The target is a DUF7683 domain-containing protein from Pseudomonas.

Target sequence: MRYFLEAFDAETEFLVFEVEVPASFEKELTEIMGWNEEQFGFEGYDLNEQKLSLIERLIGKRLADPRYTFQLTCNL

Starting nanobody, numbered sequentially along the chain: QVQLVESGGGLVQAGGSLRLSCAASERSFSRYAIGWFRQAPGKEREFVAAITRLGKRTDYADSVKGRFTISRDNNKNTISLQMNSLKPEDTAVYYCAAVLRGTGDLAKDEYDHWGQGTQVTVSS

This is the structural model for those sequences.
């Protein structure tokens, strides 16, 4: 399973860029997202400010920007 | 792979209404902008309407403005096309389609995933 932070332009709402979250953080992602079941590999979850901040701290990157909205996506 | 399924087509009298729906086999398709296209026999597929992933922007072909309304409910994972004041020239197979990496021009974007289509027939 590959996980991505996907950034969508807040105005056009199209995907602009993505950052991979290393799969070694899968347990932390599960806790942050509150998942109770395995992911299938086609999911996209909208992130609020709190969840985005937690994932940013996890991967050591600052991505928050009012130009974007974010999803955490699951990809096979 | 996202798989799209259209529903709600049928036969209707001119001046009548239909509501088309687009659903995905996946749990959520809020990653995608969604468009409706139509193709009449012997004609090229044409753009009808589109909506961005959260619904902030919509676009319509001039021929359907004021008569058709696209909407989405991401909590129910559904996209709808309400078609009012239908005309015989609206007769076509209607397709929903999805795009992730668009150019911001919904009508001209290249859509990556397509449904099988649903027939709409408007009798005079």

Every structure and binding effect here is inferred by computation rather than observed.

## Step 1: p.Leu106Val

The binder's Leu106, in CDR3, rests against target Phe14, and p.Leu106Val shortens it. The predicted binding outlook is likely negative, so the starting design remains the incumbent. The variant has no reliable pose, but valine may be too short to reach the aromatic ring as leucine does.

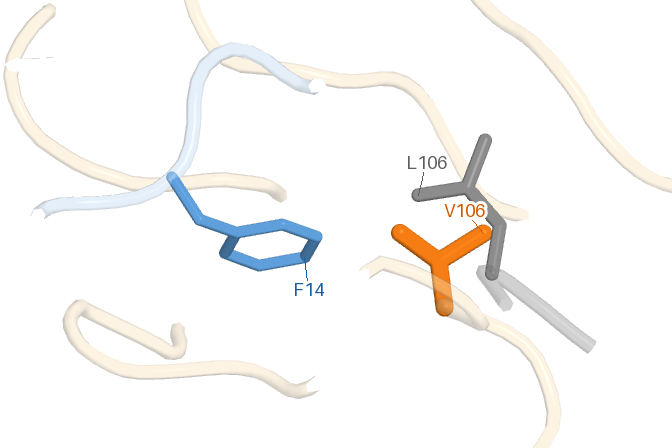
The p.Leu106Val site, with the old side chain in gray, the new one in orange and target Phe14 in blue. These views use one predicted model apiece and draw its polar contacts as dashes; the discussion ignores those that don't recur across predictions.

## Step 2: p.Arg31Tyr

In CDR1, p.Arg31Tyr replaces an arginine that forms a salt bridge with target Glu6, lies against Gly44 and Thr73, and hydrogen-bonds to Asn75. In the prediction, this variant seems to bind far less strongly than the incumbent, and it is dropped. Its contacts are uncertain, but a neutral ring cannot replace the charge pairing with Glu6.

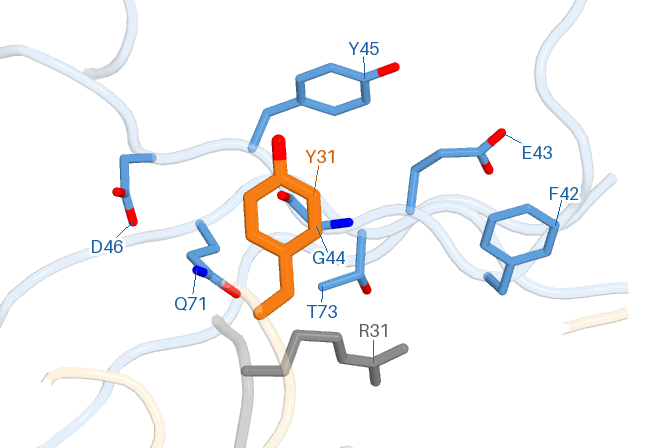
The p.Arg31Tyr site near target Gly44, Asp46, Gln71 and Thr73.

## Step 3: p.Val99Glu

The binder's Val99, in CDR3, only grazes target Phe14. Where p.Val99Glu is made, predicted affinity slips, so valine stays. No dependable pose emerges, though a charge so near a hydrophobic ring could be costly.

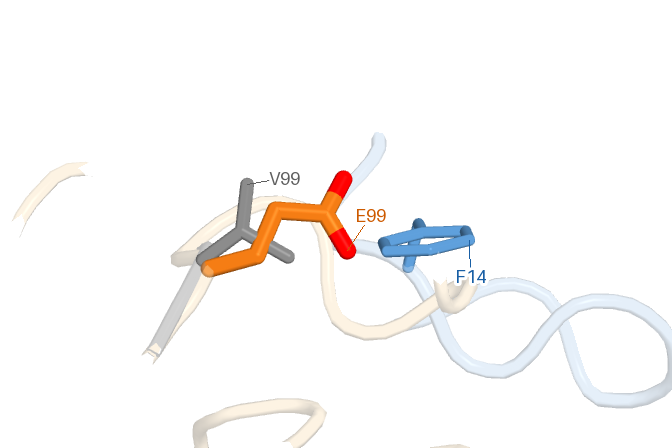
The p.Val99Glu variant laid onto the earlier pose, beside target Phe14.

## Step 4: p.Arg57Gly

The mutation p.Arg57Gly removes a CDR2 side chain that lightly brushes target Glu11 and Thr12. The computed outlook for binding is likely negative, and the incumbent stands. Such faint contacts explain little, and the variant's placement is uncertain. Glycine may loosen the loop.

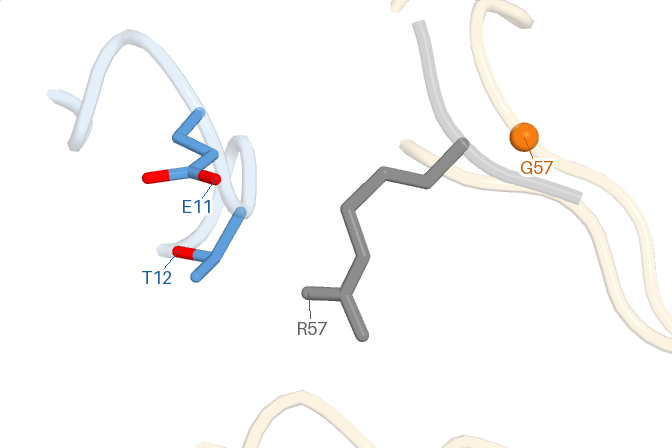
The p.Arg57Gly site with target Glu11 and Thr12.

## Step 5: p.Glu26Gly

The binder's Glu26, in CDR1, leans on target Phe42, and p.Glu26Gly takes its side chain away. The modelled variant seems to bind more strongly than the incumbent and takes its place.

Gly26 hardly reaches Phe42, but the neighbouring binder residue, Arg27, changes partners. It gives up a salt bridge with target Glu37 and contact with Phe40, and gains a hydrogen bond to Asn75. Glycine's flexibility may let the loop settle more comfortably.

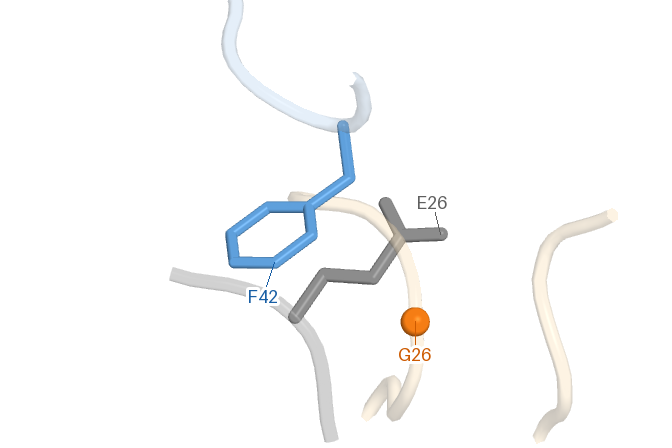
The p.Glu26Gly site beside target Phe42.

## Step 6: p.Arg53Met

In CDR2, Arg53 lies against target Phe8, forms a salt bridge with Asp46 and hydrogen-bonds to Thr69. With p.Arg53Met, computed affinity falls steeply, so arginine is retained. The variant cannot be placed reliably. Methionine can mimic arginine's greasy stem, but the charged tip is probably what this site needs.

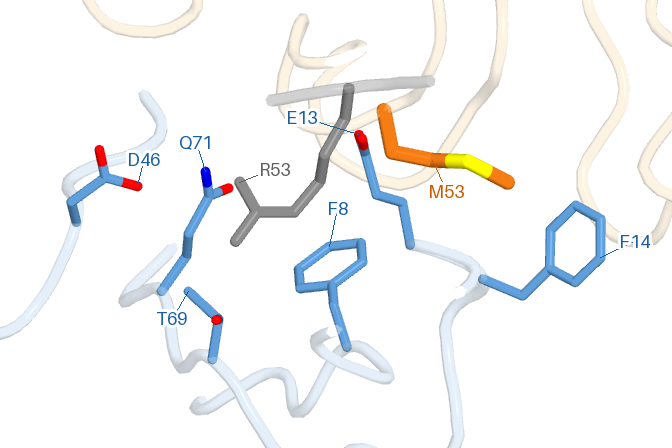
The p.Arg53Met site among target Phe8, Asp46 and Thr69.

## Step 7: p.Arg101Leu

The mutation p.Arg101Leu replaces a CDR3 arginine that touches target Leu15 and hydrogen-bonds to the backbone of Val16. The predicted binding outlook is likely negative, and the change is discarded. Leucine keeps the Leu15 contact but lacks the hydrogen bond, suggesting that packing is only part of this position's job.

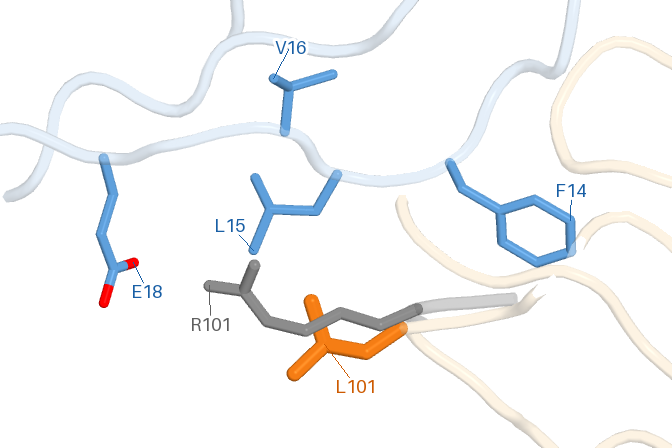
The p.Arg101Leu site with target Leu15, Val16 and Glu18.

## Step 8: p.Lys56Pro

The binder's Lys56, in CDR2, pairs its charge with target Glu11 and meets Glu13 through packing and a backbone hydrogen bond. The p.Lys56Pro variant is predicted to bind far less strongly than the incumbent and is set aside. Its pose is unresolved, but proline removes both the charge and the backbone NH, and may distort the loop.

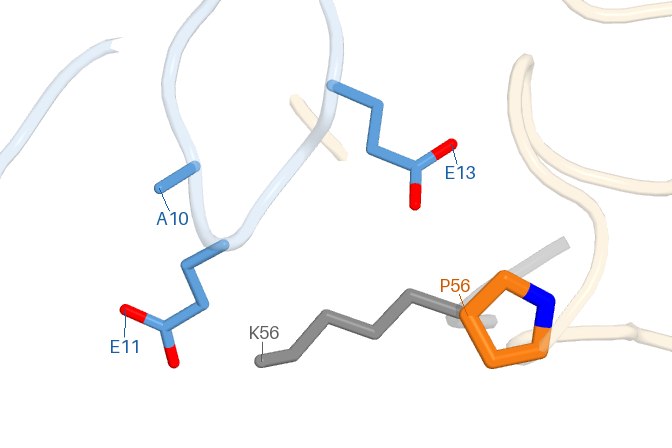
The p.Lys56Pro site near target Ala10, Glu11 and Glu13.

## Step 9: p.Ser30Leu

Ser30, in the binder's CDR1, hydrogen-bonds to target Gln71. Where p.Ser30Leu is made, expected affinity drops sharply, so serine stays. Leucine sits against target Gly44, and the hydrogen bond is gone. Hydrophobic bulk appears to be a poor trade for a small, well-placed hydroxyl.

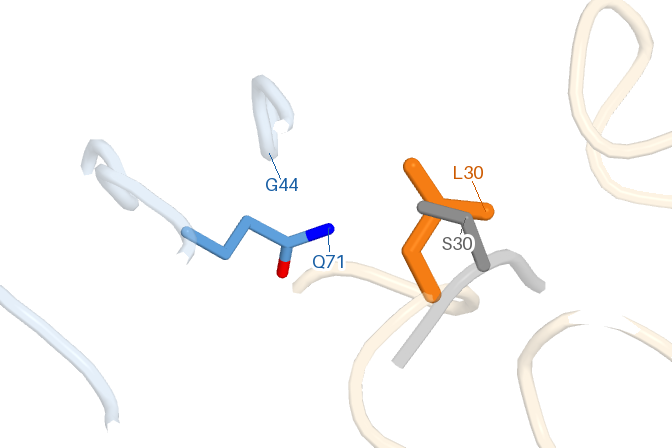
The p.Ser30Leu site with target Gly44 and Gln71.

## Step 10: p.Gly26Val

The mutation p.Gly26Val puts a side chain back where the binder's glycine just skims target Phe42. The modelled binding outlook is likely negative, and glycine is kept.

Valine presses on Phe42, while binder Arg27 leaves target Asn75, returns to Glu37 and Phe40, and hydrogen-bonds to the Glu38 backbone. Binder Arg31 and Ala33 also lose their contacts with target Phe8 and Phe14, respectively. Both valine and glutamate at position 26 may hold the loop in a less favorable arrangement.

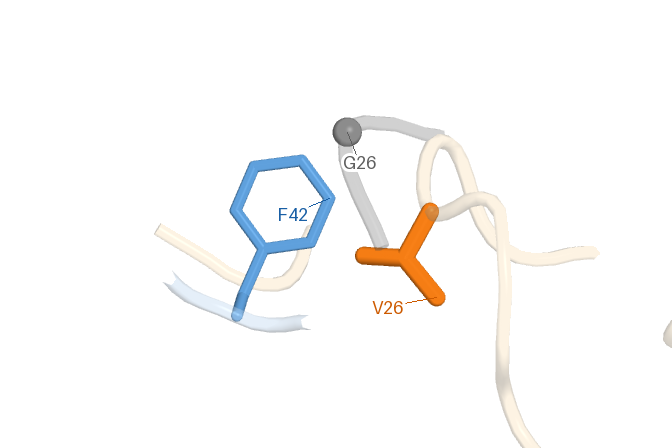
The p.Gly26Val site by target Phe42, with the old binder laid onto the new pose.

## Step 11: p.Arg53Lys

With p.Arg53Lys, another positive residue replaces the binder arginine that engages target Phe8, Asp46 and Thr69. By computation, the variant seems to bind much less strongly than the incumbent, which stays. There is no trustworthy pose to inspect. Taken with the methionine result, this suggests that the site needs arginine's reach and flat, hydrogen-bonding guanidinium group, beyond charge alone.

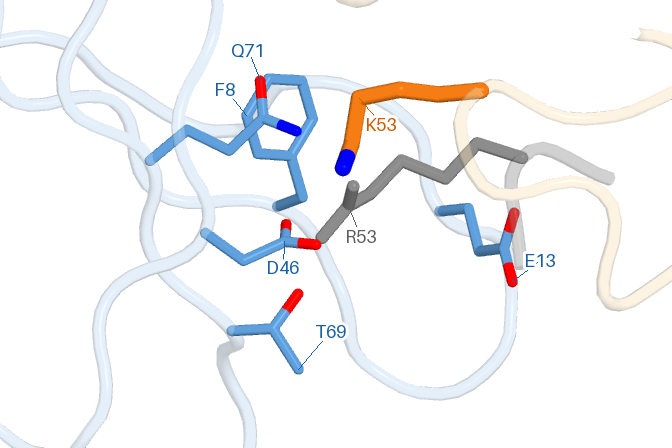
The p.Arg53Lys site among target Phe8, Asp46 and Thr69.

## Step 12: p.Asp109Thr

The binder's Asp109, in CDR3, makes only glancing contact with target Phe14. Where p.Asp109Thr is made, predicted affinity climbs, and the variant becomes the incumbent. Threonine's contact is just as faint, so the contacts do not explain the gain. Shedding a negative charge might help against this acidic target.

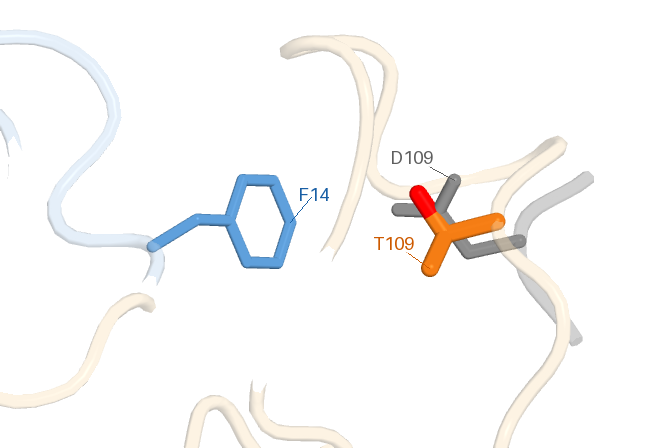
The p.Asp109Thr site beside target Phe14.

## Step 13: p.Thr52Ser

In CDR2, p.Thr52Ser trims a methyl group from a threonine that hydrogen-bonds to target Glu13 and rests against it. The computed binding outlook is likely neutral, and the incumbent keeps threonine. Serine preserves those interactions, and binder Arg57 now lies against target Thr12. The shared hydroxyl probably matters more than the methyl.

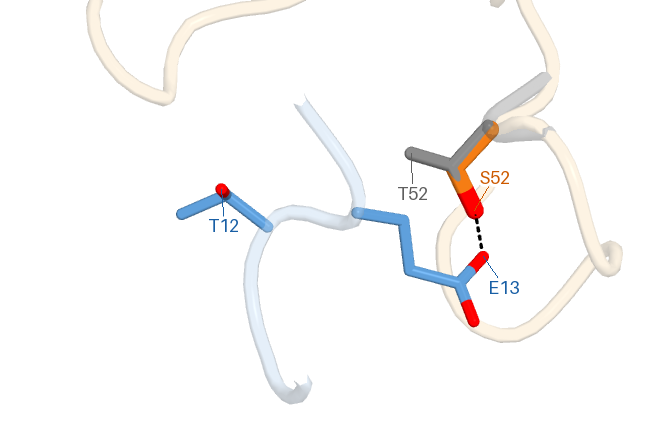
The p.Thr52Ser site with target Thr12 and Glu13.

## Step 14: p.Arg101Pro

In the incumbent, Arg101 touches target Leu15, hydrogen-bonds to the Val16 backbone and now also forms a salt bridge with Glu18. The p.Arg101Pro variant is expected to bind far less strongly and is not kept. Its binding mode is unclear. Proline cannot supply arginine's polar contacts and may also disturb the backbone pairing of binder Leu100 with target Leu15.

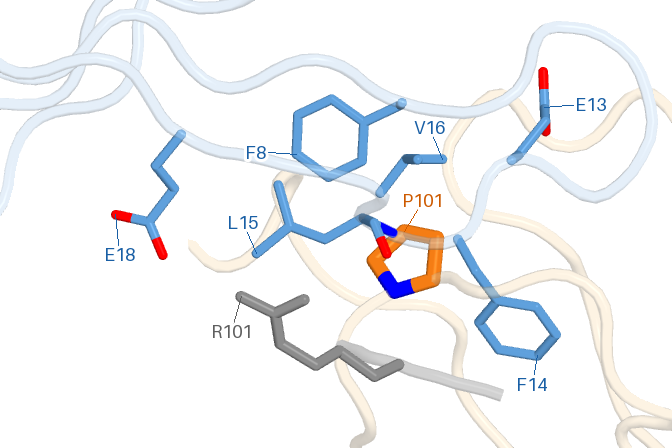
The p.Arg101Pro variant laid onto the earlier pose, near target Leu15, Val16 and Glu18.

## Step 15: p.Ser28Glu

The binder's Ser28, in CDR1, scarcely meets target Phe42. With p.Ser28Glu, modelled affinity is roughly preserved, and the incumbent is unchanged. Glu28 makes a backbone-to-backbone hydrogen bond with Phe42, which apparently brings no net benefit in this variant.

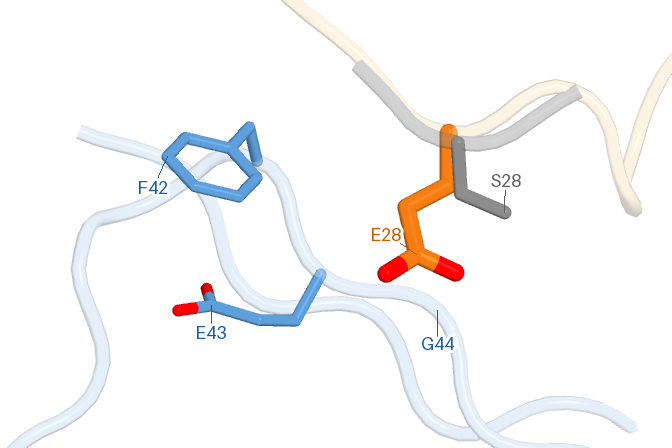
The p.Ser28Glu site with target Phe42, Glu43 and Gly44.

## Step 16: p.Ser28Asp

The mutation p.Ser28Asp puts a shorter acid in place of the same binder serine at the edge of target Phe42. The predicted binding outlook is likely positive, and this variant becomes the incumbent.

Asp28 makes the same backbone hydrogen bond and also nestles against target Glu43 and Gly44, although binder Ala33 and Leu106 lose their packing with target Phe14. Since glutamate offers the same charge and bond, aspartate's closer fit is the likelier source of the gain.

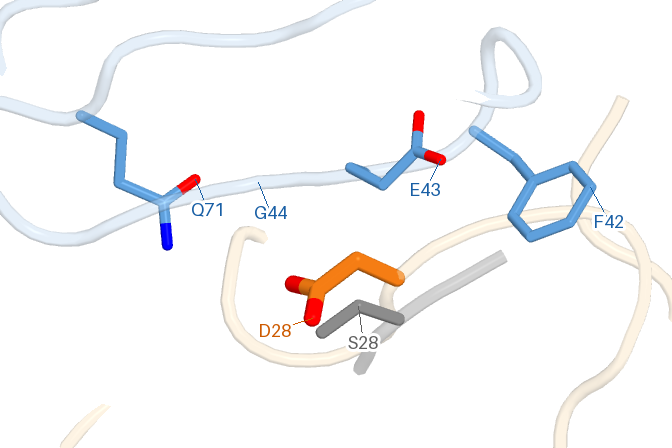
The p.Ser28Asp site with target Phe42, Glu43, Gly44 and Gln71.

## What this target wants

The best design carries p.Glu26Gly, p.Ser28Asp and p.Asp109Thr. Its interface is confidently modelled, and it is predicted to bind far better than the starting nanobody.

Final sequence: QVQLVESGGGLVQAGGSLRLSCAASGRDFSRYAIGWFRQAPGKEREFVAAITRLGKRTDYADSVKGRFTISRDNNKNTISLQMNSLKPEDTAVYYCAAVLRGTGDLAKTEYDHWGQGTQVTVSS

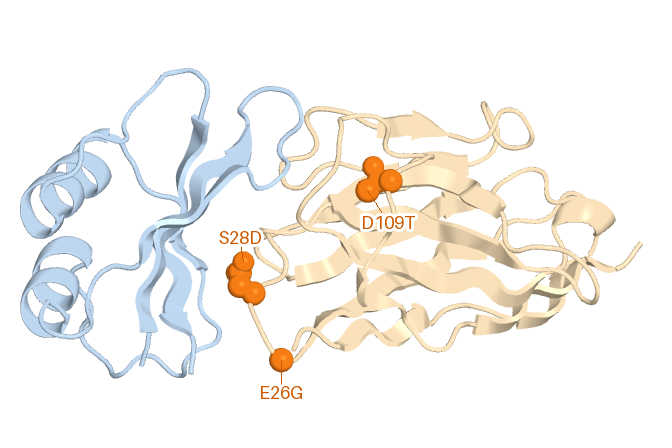
The final complex, with the target in pale blue, the binder in pale orange and side chains that differ from the start as orange spheres.

The predictions favor positive binder residues facing the target's acids: Arg31 at Glu6, Arg53 at Asp46 and Lys56 at Glu11. At position 53, even lysine is a poor substitute. They also favor small hydroxyl side chains, with Ser30 facing target Gln71 and threonine or serine at 52 facing target Glu13, which the backbone of binder residues 54 to 56 also holds.

In CDR3, Leu100 pairs its backbone with target Leu15, and Arg101 adds packing and a hydrogen bond to target Val16. Binder Arg57, Val99 and Leu106 are preferred to the replacements tried, despite their modest contacts. The predicted gains come from the margins of the binder's interface: flexible glycine at 26, compact aspartate at 28 and neutral threonine at 109.

The predictions argue against proline at binder positions 56 and 101, hydrophobic bulk at 30, an acid at 99, and trading an arginine's polar contacts for a hydrophobic or aromatic side chain.